Student: An arginine near the target's C terminus lies against several side chains and backbone atoms of a nanobody. The target is UPF0235 protein NH8B_0297, from Neisseriales.

Target sequence: MKTWLSCKDSVIRLTLHVQPGAKKTDLAGEHGGALKLRLAAPPVEGKANAMLLAWLAERFEVPKRDVVLLSGDKSRHKIVEIKLALDEAAVLARLGL

Starting nanobody: QVQLQESGGGLVQPGGSLRLSCAASGFTFSNSLMNWVRQAPEKGLEWVSAIWLGNGRTYYKDSVKGRFTVSRDNAKNTLYLQMNSLKPEDAAQYYCAKASRSYPNPFGYRGQGTQVTVSS

This is the structural model for those sequences.
Amino acid sequence: MKTWLSCKDSVIRLTLHVQPGAKKTDLAGEHGGALKLRLAAPPVEGKANAMLLAWLAERFEVPKRDVVLLSGDKSRHKIVEIKLALDEAAVLARLGL
Amino acid sequence: QVQLQESGGGLVQPGGSLRLSCAASGFTFSNSLMNWVRQAPEKGLEWVSAIWLGNGRTYYKDSVKGRFTVSRDNAKNTLYLQMNSLKPEDAAQYYCAKASRSYPNPFGYRGQGTQVTVSS
């Protein structure tokens, strides 16, 4: 069971530690119980958030409107919800974990 | 246009083995996350296994781990599922699937499926 992942009620909830300013968006293990993501985005909060949500939408192959930032607008610690019904193993597959 | 075509299903006894194949066309197969899903009578689709793009890290539902092996041949645009130690609960119509951008249908690109029947 992953502390950063919930798959319930036809939604996927991710707890992320997001580090902007990377050359390439990639997952980098766990940080304080969150899934660490290095994000290829400028460290400008609105732009980084938009690029994070777009990256997740592409990875999970859902429309961008189905990826919602629930918490962490101005924080590296973010909670994101994806409107998609998958079990845990399928989520790990989508993330390449 | 994405096309997927499964084959290799059949009737086996418990403990038996089958190898499923899936011929793919209409998309860049080597750059796609490919999945096996299954549907038992009166049930929804159940995710079974996936293989990542390129060199293909593999993923399995807990109930099939150690018994099923997913693989791909990118030169032949073909996905495989080797199923060993088959159990009655594995009986289902099996589909290979490419993830879809459409909600709520996460495996909207599927073939016709191939039937796996396990009986003593």

Tutor: That is target R94, numbering sequentially along each chain rather than by an antibody scheme. The binder's L33, W52 and P106 all meet it. Every structure and binding effect we discuss is a model prediction, not an experimental finding.

Student: In the first round, binder L33 rests on target R94, and binder R57 lies against target L97, hydrogen-bonding to its backbone. Does L33T/R57H weaken or strengthen the predicted grip?

Tutor: It weakens it. No reliable pose emerges, but both replacements probably reach less far, and either could be responsible.

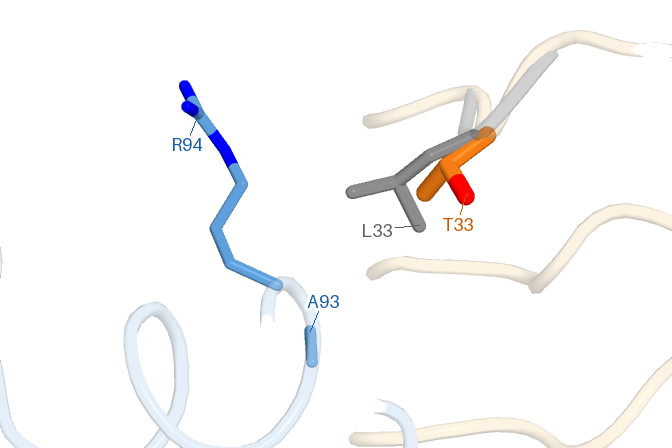
L33T overlaid on the earlier pose near target A93 and R94, with the old side chain gray, the new one orange and target residues blue. In every panel, a dashed line is a polar contact in that particular model; the description keeps to bonds found in a majority of the models.

Student: Binder P106 touches target L84, and its backbone hydrogen-bonds to target R94. Can P106A out-bind the starting design?

Tutor: No, the prediction is roughly a tie, so proline stays. Alanine has no lasting contact, which suggests those interactions contribute little here.

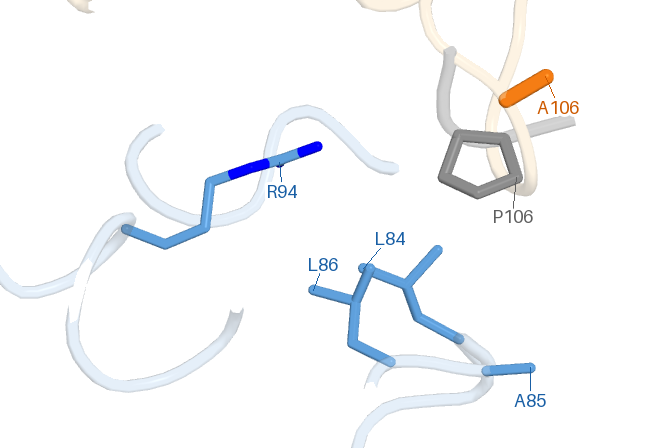
P106A with target L84, A85, L86 and R94.

Student: L33E/P106D replaces two partners of target R94. Is it predicted to bind more tightly?

Tutor: No, less tightly, and its placement is uncertain. Acids might seem natural beside arginine, but stripping water from them may cost more than any charge pairing repays.

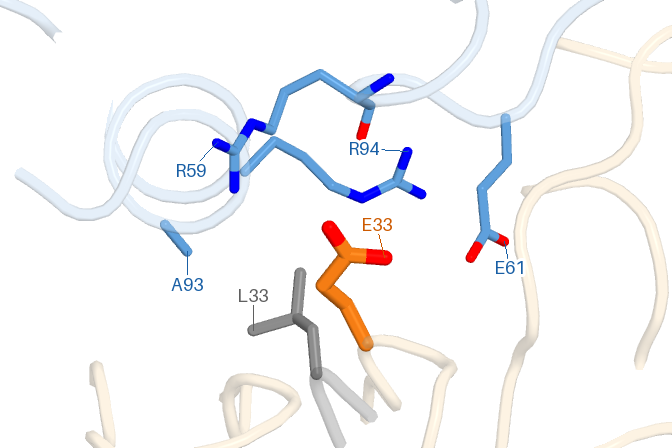
L33E with target R59, E61, A93 and R94.

Student: Binder N105, in CDR3, has no steady partner. Is N105D affinity-enhancing, affinity-reducing or neutral?

Tutor: Affinity-reducing, as modelled in this design. There is no dependable pose, and the contacts offer no explanation.

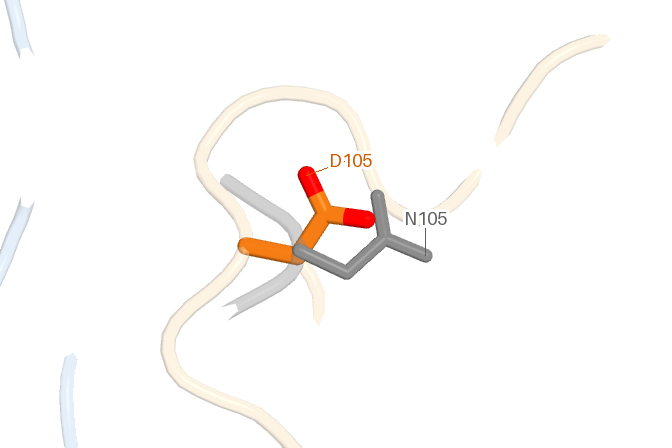
N105D, with no target residue close enough to draw.

Student: Binder L53 and N55 make no stable contact, while F107 leans on target L86. Before I put L53P/N55S/F107Y on the order sheet, does it hurt binding?

Tutor: Yes, predicted binding suffers. With three changes together and no trustworthy structure, none can be singled out.

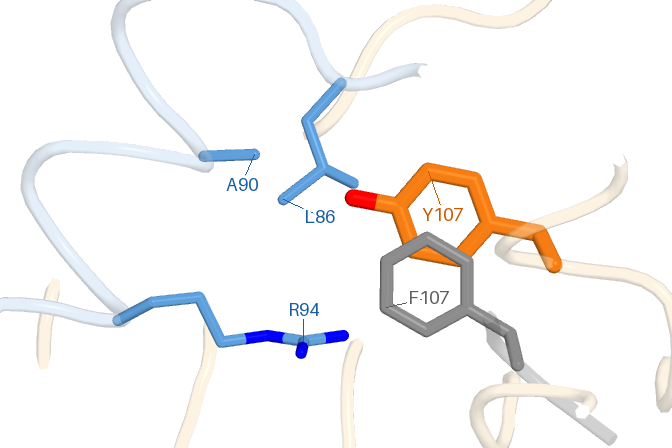
F107Y with target L86, A90 and R94.

Student: Binder W52 spreads over target R59 and A93 through G96, while L33 and P106 meet target R94. What does L33W/W52F/P106D do to the grip?

Tutor: The computed grip weakens, and the pose is unresolved. Rearranging aromatic bulk while adding a charge may spoil the fit around target R94.

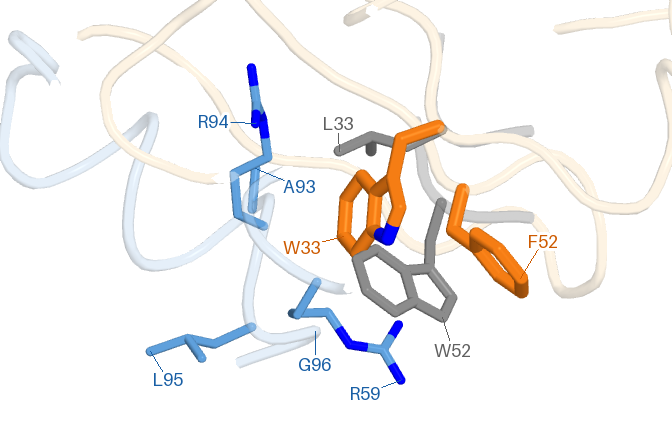
L33W and W52F overlaid on the earlier pose, with target R59 and A93 through G96.

Student: W52Q/A99P/F107Y replaces that broad tryptophan, an alanine against target E61 and the phenylalanine on target L86. Can it out-bind the start?

Tutor: Yes, it is predicted to, and it becomes the best design so far. Q52 hydrogen-bonds to the backbone of target A93, P99 sits against target E61 and R94, and Y107 keeps target L86. Binder L33 gains target A93 and binder R101 gains target V62, while P106 loses its contacts. A directed hydrogen bond and a stiffer CDR3 may outweigh the lost aromatic surface, but the credit belongs to the set.

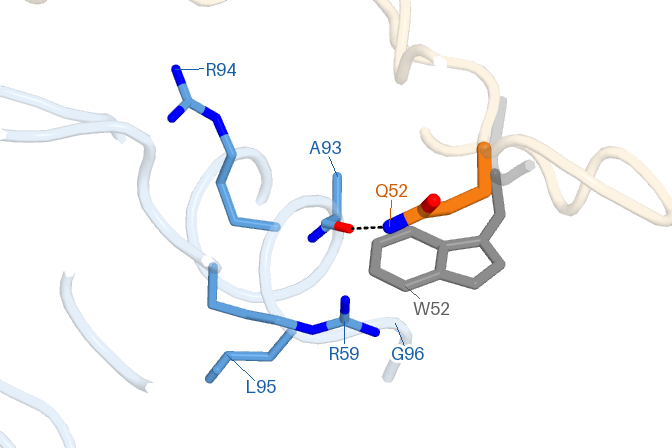
W52Q with target R59 and A93 through G96.

Student: On that new background, R57F/P99R alters the arginine holding target L97 and the proline against target E61 and R94. Is binding tighter?

Tutor: No, it is modelled as far looser, with no credible pose. Phenylalanine cannot supply arginine's side-chain hydrogen bond, and R99 might crowd or repel target R94.

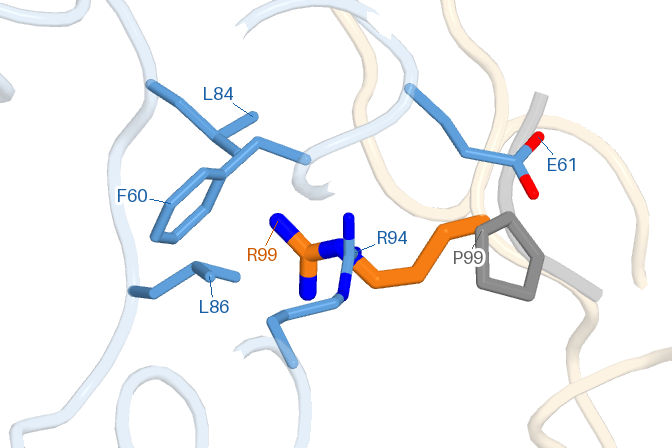
P99R overlaid on the earlier pose, with target F60, E61, L84, L86 and R94.

Student: Binder N105 now hydrogen-bonds to the backbone of target A85. How would you classify N105F?

Tutor: Strongly affinity-reducing in the prediction. The geometry is uncertain, but beyond losing that bond, a large hydrophobic ring may suit this part of the loop poorly.

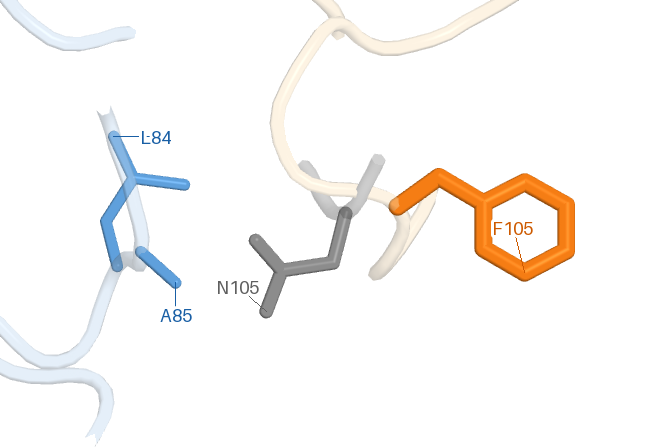
N105F with target L84 and A85.

Student: Binder Y59 lies over target L92, A93 and L97 and bonds to the L97 backbone; N105 bonds to target A85. Would Y59F/N105S hurt?

Tutor: Yes, expected binding suffers badly, and no clear pose remains. Losing the tyrosine hydroxyl is a plausible cause, though the serine could also contribute.

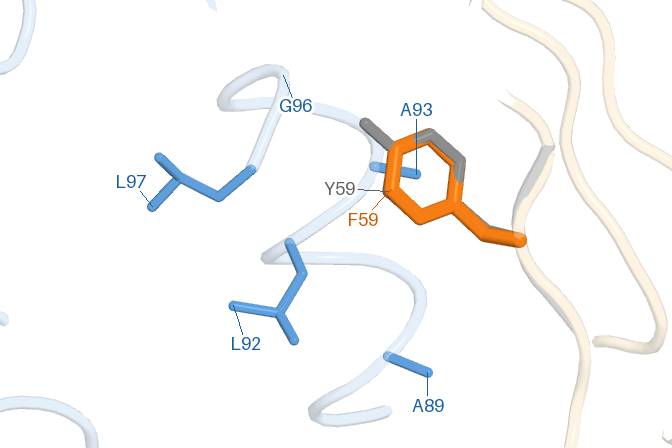
Y59F overlaid on the earlier pose, with target A89, L92, A93, G96 and L97.

Student: Binder P99 touches target E61 and R94, and R101 touches target V62 and P63. Does P99N/R101I strengthen or weaken the hold?

Tutor: It greatly weakens the predicted hold. Without a reliable structure, I can only infer that asparagine loosens the loop or that isoleucine lacks arginine's reach and charge.

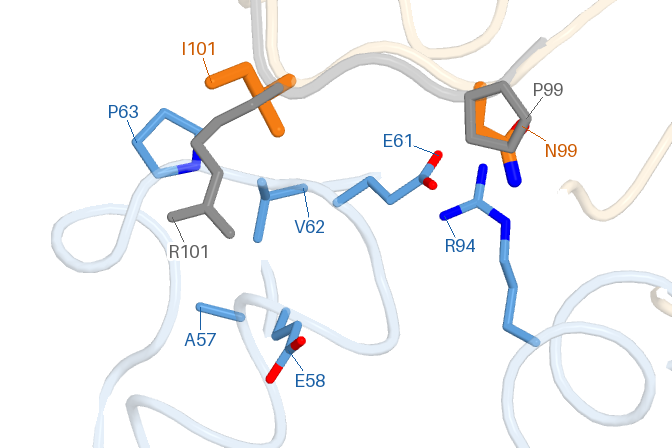
R101I and P99N with target A57, E58, E61, V62, P63 and R94.

Student: Binder Q52 and Y59 bond to the target backbone at A93 and L97. Can Q52L/Y59F out-bind the best design so far?

Tutor: No, it falls far short in the model and cannot be placed with confidence. Both new side chains lack hydrogen-bonding groups, suggesting that this exposed backbone needs polar partners.

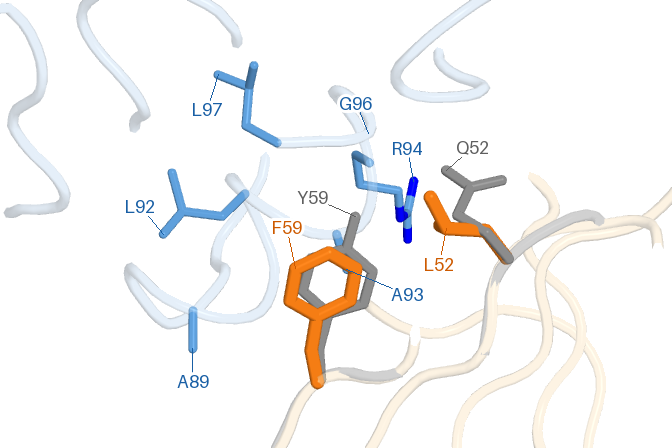
Y59F and Q52L overlaid on the earlier pose, near target L92, A93, R94, G96 and L97.

Student: P99R/N105W replaces the proline beside target E61 and R94 and the asparagine bonded to target A85. Does it bind more tightly?

Tutor: No, much less tightly by prediction, with its contacts unresolved. Enlarging either position has accompanied a loss before, so CDR3 may have little room there.

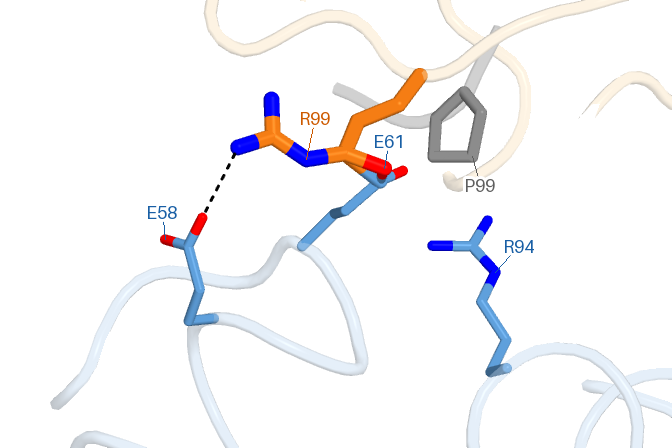
P99R with target E58, E61 and R94.

Student: Binder A50 grazes target A93, S100 grazes target E61, and P104 just reaches target E61, V62 and L84. How does A50V/S100R/P104A classify?

Tutor: As sharply reducing computed affinity, without a settled pose. Such light contacts hardly explain it; added bulk or an altered loop shape might.

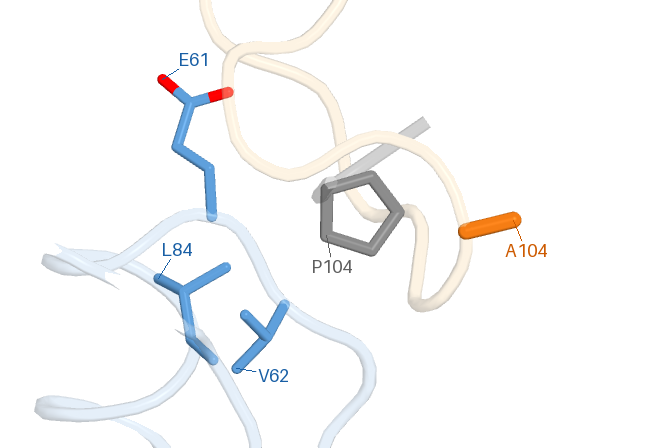
P104A overlaid on the earlier pose, with target E61, V62 and L84.

Student: Binder Q52 bonds to target A93, S100 brushes target E61, and R101 meets target V62 and P63. Before I order Q52W/S100E/R101K, does it hurt?

Tutor: Yes, predicted binding drops steeply, and the arrangement is unclear. Restoring tryptophan may forfeit glutamine's bond, and lysine may substitute poorly for arginine, but no change is isolated.

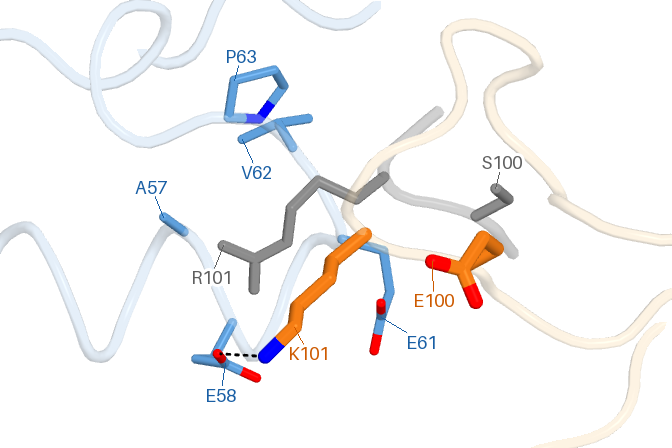
R101K and S100E with target A57, E58, E61, V62 and P63.

Student: Binder L53 has no regular partner, and S100 only skims target E61. Does L53P/S100D weaken or strengthen the grip?

Tutor: It strengthens the modelled grip, and both changes carry forward. P53 still lacks a steady contact and D100 only skims target E61, but the P106 backbone regains its hydrogen bond to target R94. The benefit may therefore come through loop shape.

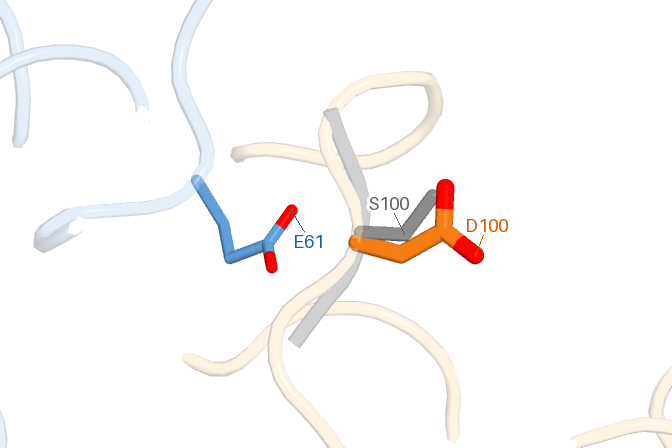
S100D with target E61.

Student: In this design neither binder G54 nor N105 holds a steady contact. Can G54R/N105D out-bind it?

Tutor: Yes, the prediction says it can, so both are kept. R54 lies against target R59 despite their like charges, while D105 has no stable partner. Target G96 gains packing from binder Q52 and a hydrogen bond to its backbone from binder N55. Better seating of CDR2 may outweigh the repulsion. N105D alone is unfavorable in the starting design, which hints at G54R, but the backgrounds differ.

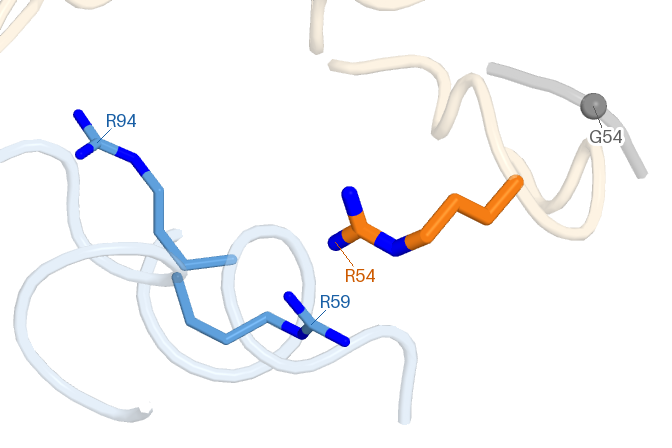
G54R with target R59 and R94.

Student: Binder Y103 also lacks a persistent contact. Does Y103S bind more tightly than the best design so far?

Tutor: Yes, more tightly as computed, and it is retained. Serine makes no steady contact either, so the contacts don't explain the gain. A smaller side chain might let CDR3 settle more easily.

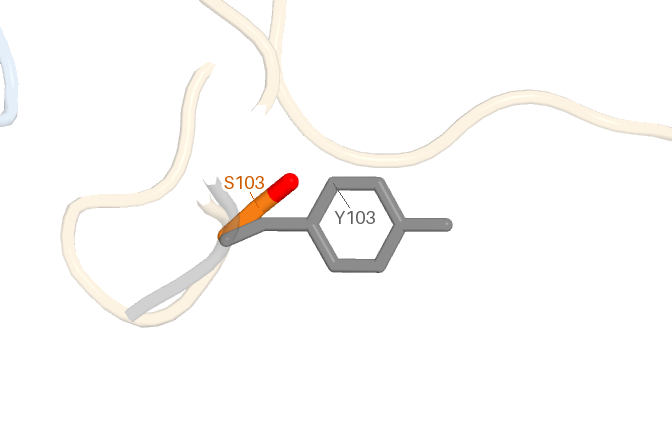
Y103S, with no target residue near enough to draw.

Student: Binder A50 lightly touches target A93. R101 now rests on target E61 and V62, with a salt bridge and a backbone-to-backbone hydrogen bond to E61. Is A50S/R101W enhancing, reducing or neutral?

Tutor: It greatly reduces predicted affinity and is dropped. No convincing pose results. Tryptophan cannot form the salt bridge, a likely cause, although A50S may share responsibility.

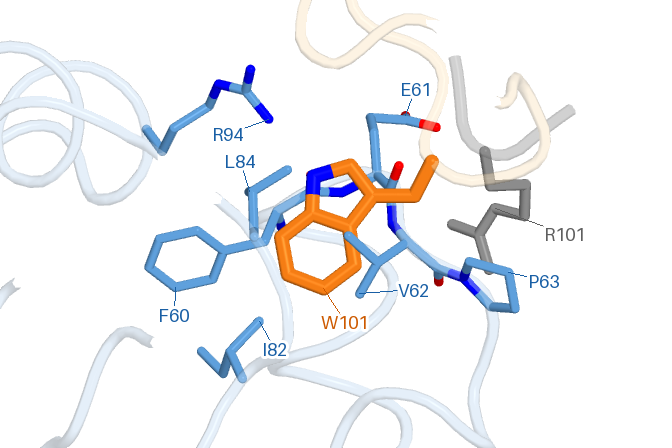
R101W overlaid on the earlier pose, near target E61, V62, P63, L84 and R94.

Student: Which design is best overall?

Tutor: The one carrying W52Q/L53P/G54R/A99P/S100D/Y103S/N105D/F107Y. It is predicted to bind far better than the start, with a confidently modelled interface.

Final sequence: QVQLQESGGGLVQPGGSLRLSCAASGFTFSNSLMNWVRQAPEKGLEWVSAIQPRNGRTYYKDSVKGRFTVSRDNAKNTLYLQMNSLKPEDAAQYYCAKPDRSSPDPYGYRGQGTQVTVSS

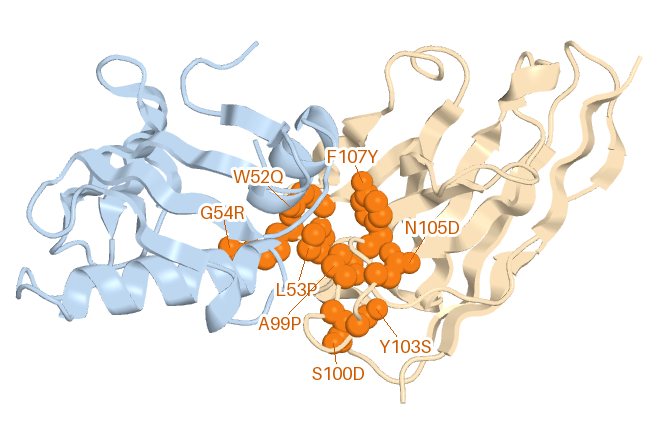
The final complex, with the target pale blue, the binder pale orange and side chains that differ from the start as orange spheres.

Student: So what does this target want from a binder?

Tutor: The predictions favor hydrophobic cover along its last helix and the adjoining loop: binder W47 on target A89 and A90, L33 on target A93 and R94, and an aromatic residue at 107 on target L86. Where that helix ends, they favor side chains that can hydrogen-bond to backbone, with binder Q52, R57 and Y59 engaging target A93, G96 and L97.

In CDR3, they favor a compact proline at 99 against target E61 and R94, and arginine at 101 to pair with target E61. Binder P106 adds a backbone bond to target R94. Positions without steady contacts matter too, as the preference for serine over tyrosine at 103 shows.

They disfavor a bulky aromatic at binder position 105. On the weaker evidence of combined changes, they also argue against replacing L33, putting arginine at 99, giving up R101, or removing the hydrogen-bonding groups at 52, 57 and 59.